# Substitutions in a minibinder against a Verrucomicrobiota sulfotransferase domain

The starting design was a helical, 78-residue minibinder modelled against a sulfotransferase domain-containing protein from a Verrucomicrobiota bacterium.

Target: MTKRICYIHIGPHKTGTSSIQWFLKENRAELLKYGYFVPESEAKHGAHHALGRKLCGQELRAHEQSAVANFTRALDETPSEAVIISSEALGDLFIHRNYATAFFTRIRELNLEPKLVLFPRNPPQQINSLYSSVVRRFCRSESFEAFVQEVTQRCGLRYSPLIELANAHNAELIAQPFTRKTITHGVVPEFLQLFGLDTSQFRDTDVRRNEDAGPFTVSVARPVSRLIGRNGNQLKWLQTVQCTTKLATYLEENRLADARYCGLTTALARQIERELRPDSDAFAQRVWDRPWAAIFAADIGEEFTPNDFEMCRPDESTERRLQQAIREMTVIAEQVMADPALAVKAPWNDFLGRAGWTCEGQLTETR

Starting design: MEKKSPDELIAMVREAFESGDEELIEEVIQYIKEFGLTEEDLDAFKSLGPKNFERLKALVLALNDPDFDPDFIEFARR

A model of the two together, with the target as the first chain:
Amino acid sequence: MTKRICYIHIGPHKTGTSSIQWFLKENRAELLKYGYFVPESEAKHGAHHALGRKLCGQELRAHEQSAVANFTRALDETPSEAVIISSEALGDLFIHRNYATAFFTRIRELNLEPKLVLFPRNPPQQINSLYSSVVRRFCRSESFEAFVQEVTQRCGLRYSPLIELANAHNAELIAQPFTRKTITHGVVPEFLQLFGLDTSQFRDTDVRRNEDAGPFTVSVARPVSRLIGRNGNQLKWLQTVQCTTKLATYLEENRLADARYCGLTTALARQIERELRPDSDAFAQRVWDRPWAAIFAADIGEEFTPNDFEMCRPDESTERRLQQAIREMTVIAEQVMADPALAVKAPWNDFLGRAGWTCEGQLTETR
Amino acid sequence: MEKKSPDELIAMVREAFESGDEELIEEVIQYIKEFGLTEEDLDAFKSLGPKNFERLKALVLALNDPDFDPDFIEFARR
């Protein structure tokens, strides 16, 4: 019996996943002509999160319940040599062996042969991009240095466990480095290269969704989030959306230009690289038979100047604007938290703990 | 689920948001995912009042914009 190959793009976060997913969504028909079926996703932006979660054995929200049935029907109706799905949430889930086992079992029950696709990134640059992303959304409020200390202990920044997982399930892992060159030229051409496809046959190959917040945004969201957290509170999904949107609107209405955030010094970047180097080198040796430093030479050579306002004091004018923005956003956040219509549960519940952020989850599930 | 007139959709949205009932809000989510929102619907939403309009805008952004992907938001908190 001939199985179709299923390419599963698993991220990680901050490696151009939105650009890849938008491309896959907009080019579904053309990709099929080349033998690559991309199913419709439950997410409007093209990510296959609901399908991935259900295949891992996770509960779905009411509006997502048909994801596996829709996928199964689409597979039956659409002959192809291969299938492509994309969800960076799978990279987070796969640190849990029982979820990974369920996923690989169920993919094979659908007569698909899984191949994982990963875009590893040099850790300092990934951590910096992730920090601005989570802080601007009012999800985290610790200092950049505290975030670095916590995140460097987490399994999600280590890649060699994903190779061991893939090997344990007899699945290939295809790794394409996400480098400074990738950022300059775009991730979609490198994604297409994995399939021997030329960008000239497709549209939207250069669409970018890589908006990193600036230091002003971070310096407003961080103290507001700290005030929320002092009473043990945390914004729910829609509350986060409203606060994030209102902060972006505030910056636009006040014509506040905001540079790209950087919490790194060159020294801290080198420290992060040294701490993660045993994993990075083990991974690079396994997938490329080359040292990590040879693959990521340009990224490792990058020098950094921080612009985080906890590290670099702003001038008096900027400080006044900052304090005014903090006051206004605090009032907004309090109003948002008081609104029960915005207290909608996210699709994940707390039983996952710190999925994608801790090596402890993998260790406890090895039994 | 059946397609609704703009007036019926306004009533559904208003009830969901003013009650804060998670099940009713999930019904609004299911409706938007199944049928979308027409230009006639968008025009009609101007009558929701500013508070309900802000709530609906947040919901539409949460469903359509990758910046507000619920999977990323939950990951970011953990």

Binder helix 5 rested Phe72 and Phe75 against target His13 and Leu130, while the preceding loop paired Asp67 with target Arg136 and Arg137. Helix 4 lay along target Trp237 to Lys246, and helix 2 reached target His63 and Ala341.

All structures and binding outcomes were predicted computationally, not measured. Each mutant was built on, and compared with, the best design so far, termed the template.

## 1. Glu22 to Tyr, Asp69 to Ser

Predicted binding was preserved under these substitutions, and the template was unchanged. Position 22 moved from target Lys345 to Val344, while Ser69 only grazed target His49, which Asp69 had hydrogen-bonded. That bond appeared dispensable, unless the tyrosine compensated.

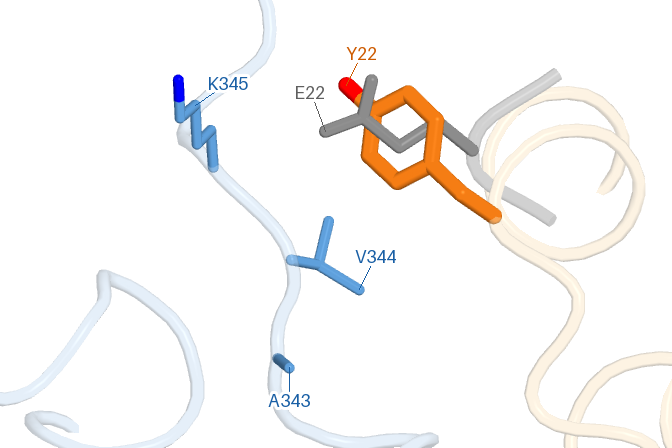
Glu22 to Tyr beside target Val344 and Lys345, with the old side chain gray, the new orange and target residues blue. Only one of the repeated predictions is pictured each time, with dashes for its possible hydrogen bonds; the description keeps to bonds found in a majority of the models.

## 2. Pro70 to Glu

Modelling placed this mutant far above the template, which it replaced. Pro70, in helix 5, had lain against target Trp237 and Pro347. Glutamate kept the Trp237 contact, reached target Ala346 and Trp348, and formed a salt bridge with target Arg61. Adding a charge pair while retaining packing probably explained the gain.

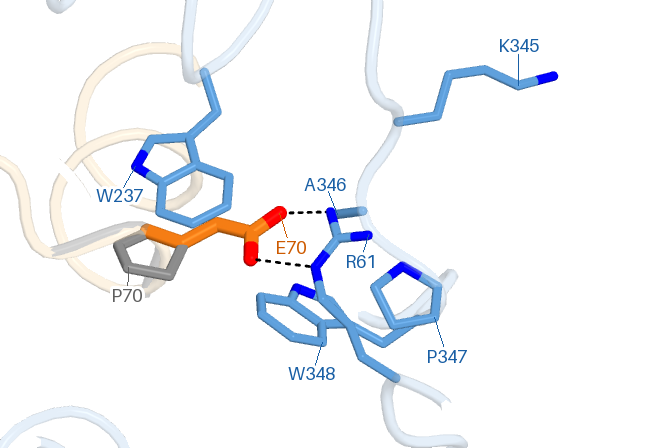
Pro70 to Glu with target Arg61, Trp237 and Trp348.

## 3. Glu54 to Asp

With this substitution, the predicted complex was essentially no different, and the template stood. The shorter acid in helix 4 retained both the salt bridge with target Lys246 and a backbone hydrogen bond with target Gln242.

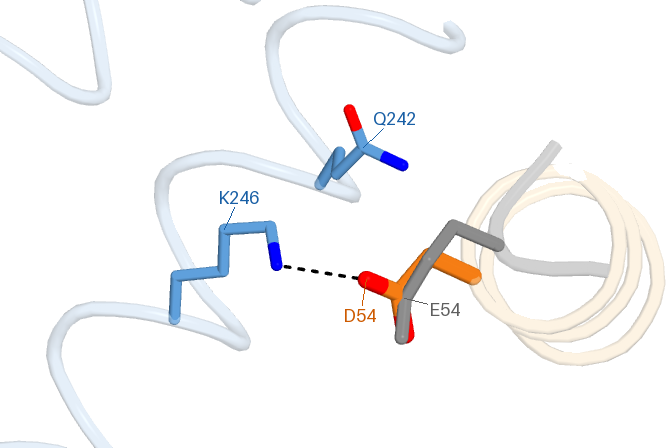
Glu54 to Asp with target Gln242 and Lys246.

## 4. Lys33 to Ser, Glu54 to Asp

Computed binding improved, and both substitutions were carried forward. Ser33, in helix 2, still hydrogen-bonded to target His63 but lost lysine's bond to the backbone of target Glu42. Because Asp54 alone had been neutral, serine was the likelier contributor. The contacts did not explain why, although removing a positive charge near target Lys44 may have helped.

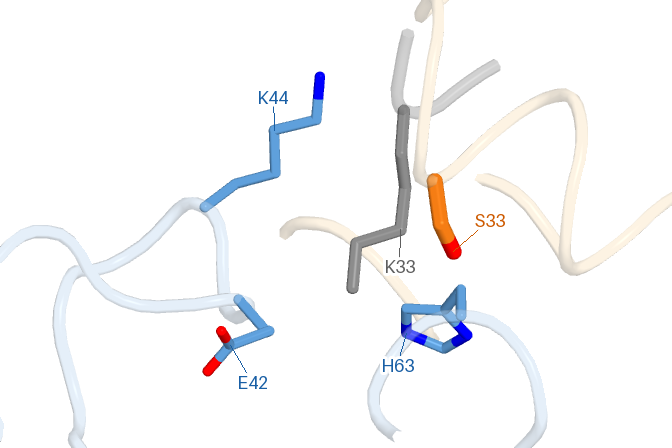
Lys33 to Ser with target Glu42, Lys44 and His63.

## 5. Ala58 to Tyr, Asn64 to Val

This pair was predicted to be strongly detrimental and was discarded. Ala58 had touched target Gln242; tyrosine also reached Val241, Thr245 and Lys246. Val64 settled against target Lys44, which asparagine had only brushed. Binder Asp54 and Arg55 each lost a contact, suggesting that added bulk disturbed the seating of helix 4.

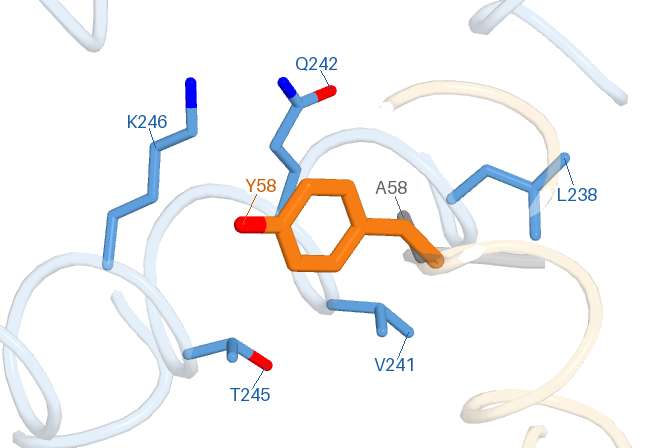
Ala58 to Tyr with target Val241, Gln242, Thr245 and Lys246.

## 6. Glu70 to Gln

Relative to the template, predicted binding was much weaker, so Glu70 stayed. Glutamine preserved the packing against target Trp237, Ala346 and Trp348, but the salt bridge with target Arg61 became a hydrogen bond. Since the side chains are nearly identical in shape, this pointed to charge as glutamate's advantage over both glutamine and proline.

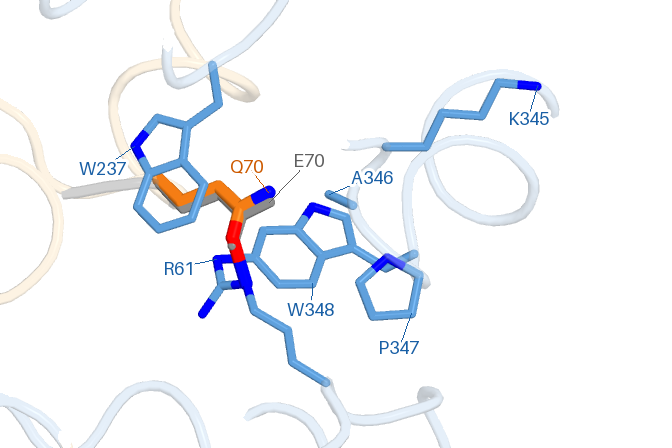
Glu70 to Gln with target Arg61, Trp237 and Trp348.

## 7. Ile25 to Leu, Ala62 to His, Leu63 to Trp

Predicted binding was severely impaired, and the mutant was dropped. In the template, Ile25 touched target Ala341, while Ala62 and Leu63 lay against target Trp237. The mutant could not be placed reliably, so its contacts were unknown. Crowding of Trp237 by two larger rings was plausible but unproven.

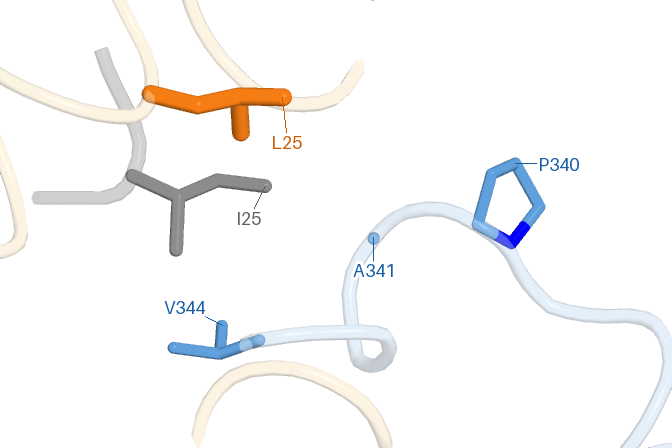
Ile25 to Leu near target Pro340, Ala341 and Val344, with the mutant laid onto the template's pose.

## 8. Phe17 to Asn, Ala58 to Ser

Modelling ranked this mutant far below the template, which was retained. The binder shifted, and position 17 left target Ala341 to hydrogen-bond with the backbone of target Trp357. Ser58 hydrogen-bonded to target Gln242, where alanine had simply packed. Losing a hydrophobic anchor in helix 1 may have allowed the shift, though neither substitution was tested alone.

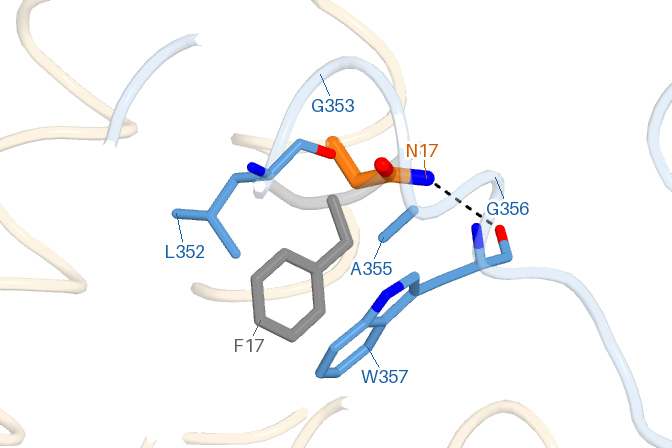
Phe17 to Asn near target Leu352 and Trp357, with the old binder laid onto the new pose.

## 9. Gly20 to Ala, Ile29 to Met, Arg77 to Asn

With these three substitutions, the predicted complex was tighter and became the template. Ala20 packed against target Pro340 and Ala341, which glycine had scarcely reached. Met29 kept isoleucine's contact with target Val344 and extended to His63 and Trp237. Asn77 preserved contacts with target Cys139 and Gln234 while removing a positive charge near target Lys236. Fuller packing and reduced repulsion could both have contributed.

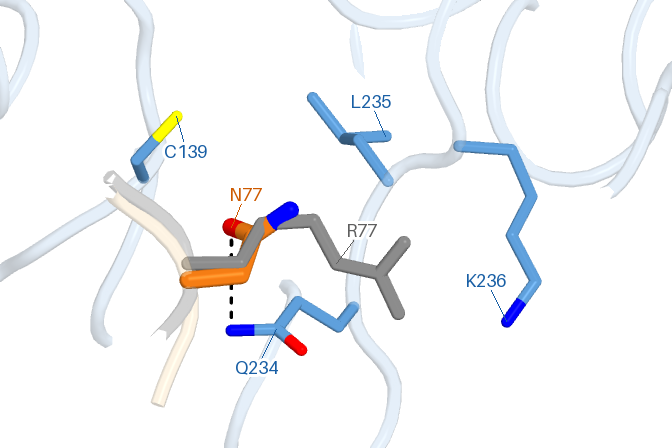
Arg77 to Asn with target Cys139, Gln234 and Lys236.

## 10. Asp54 to Gln, Arg78 to Tyr

Computed binding deteriorated, and neither substitution was kept. Gln54 retained the backbone bond with target Gln242 but lost the salt bridge to Lys246. Arg78 had paired with target Glu142, despite lying near Arg140; tyrosine instead contacted target Leu352, Gly353 and Trp357. The new packing apparently did not repay two lost salt bridges.

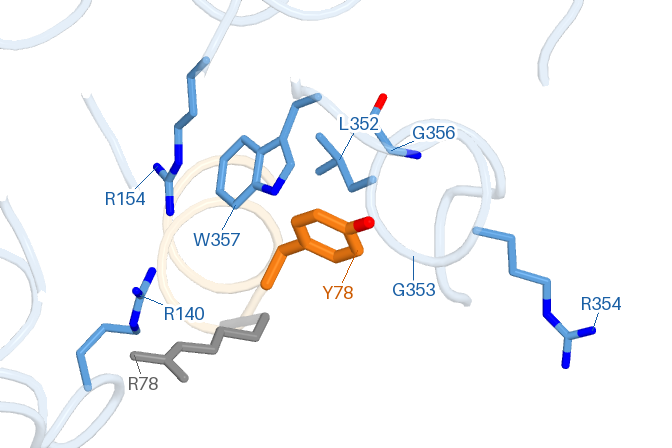
Arg78 to Tyr with target Arg140, Leu352 and Trp357.

## 11. Met29 to Ala, Asn64 to Glu

This combination proved highly unfavorable for predicted binding and was set aside. Alanine only skimmed target His63 and abandoned methionine's contacts with Trp237 and Val344. Glu64, like asparagine, rested on target Lys44 without forming a salt bridge. Lost packing at position 29 was a likely cause, although the mutant did not isolate it.

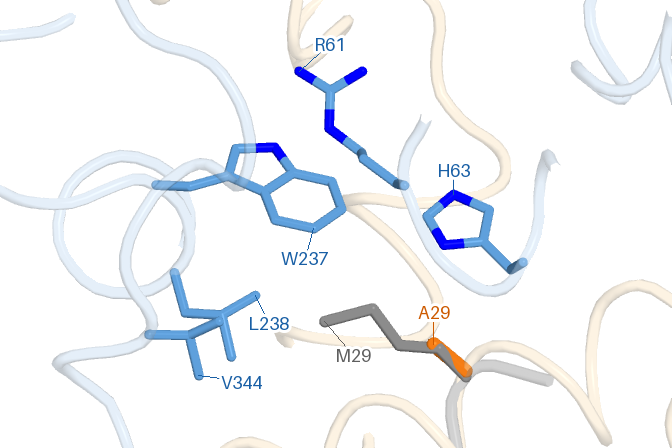
Met29 to Ala with target His63, Trp237 and Val344.

## 12. Ala62 to Pro, Asp71 to Asn

Against the template, this mutant was predicted to bind far more weakly, and it was not kept. Pro62 retained the contact with target Trp237 and added Val241, but proline can distort a helix. Asn71 reduced aspartate's salt bridge with target Arg53 to a hydrogen bond, although binder Glu70 now paired with that arginine. Either substitution could have been responsible.

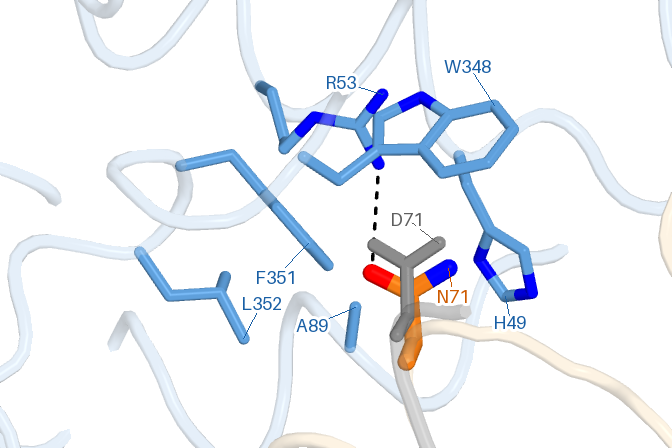
Asp71 to Asn with target His49, Arg53 and Ala89.

## 13. Arg55 to Met, Asn77 to Asp

Predicted binding was greatly impaired, with no dependable placement of the binder, and the template was kept. Arg55 had formed a salt bridge with target Asp339 and lain against Ala341 and Leu342, while Asn77 had hydrogen-bonded to target Gln234. Methionine cannot supply that charge pair, but harm from Asp77 could not be excluded.

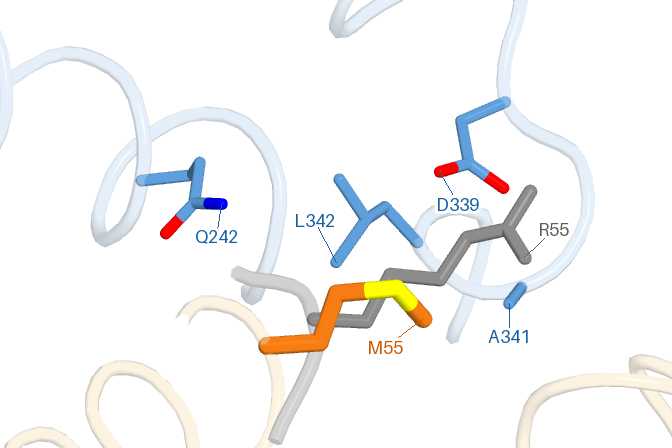
Arg55 to Met with target Asp339, Ala341 and Leu342.

## The final design and the target's preferences

The best design was mutant 9, which carried Ala20, Met29, Ser33, Asp54, Glu70 and Asn77. It had a confidently modelled interface and was predicted to bind far better than the starting design.

Final design: MEKKSPDELIAMVREAFESADEELIEEVMQYISEFGLTEEDLDAFKSLGPKNFDRLKALVLALNDPDFDEDFIEFANR

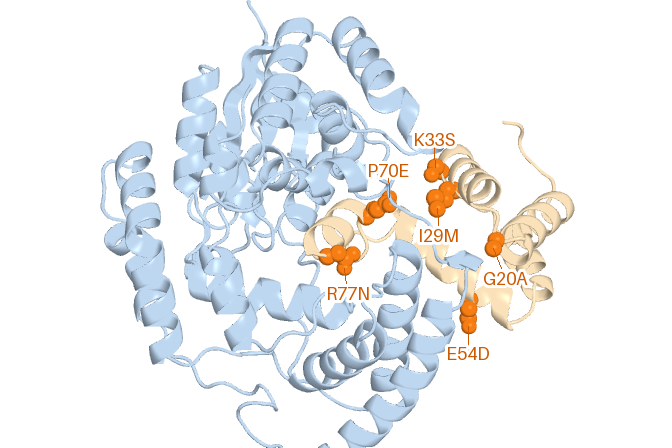
The final complex, with the target pale blue, the binder pale orange and side chains differing from the start as orange spheres.

The predictions most clearly favored a negative charge at binder position 70, facing target Arg61. Combined substitutions also supported keeping Asp71 against target Arg53, either acid at position 54 against target Lys246, and Arg55 against target Asp339. Binder Asp67, Phe68, Phe72 and Phe75 held central contacts but were never varied.

Around these, the predictions favored hydrophobic side chains at binder positions 17, 20, 25 and 29, covering target Pro340, Ala341, Val344 and Trp237. They also favored alanine at 58 and 62, and small, neutral polar residues at 33 and 77. They argued against neutralizing these salt bridges, removing hydrophobic packing, or putting bulky rings or proline into the target-facing side of helix 4, even where new contacts appeared.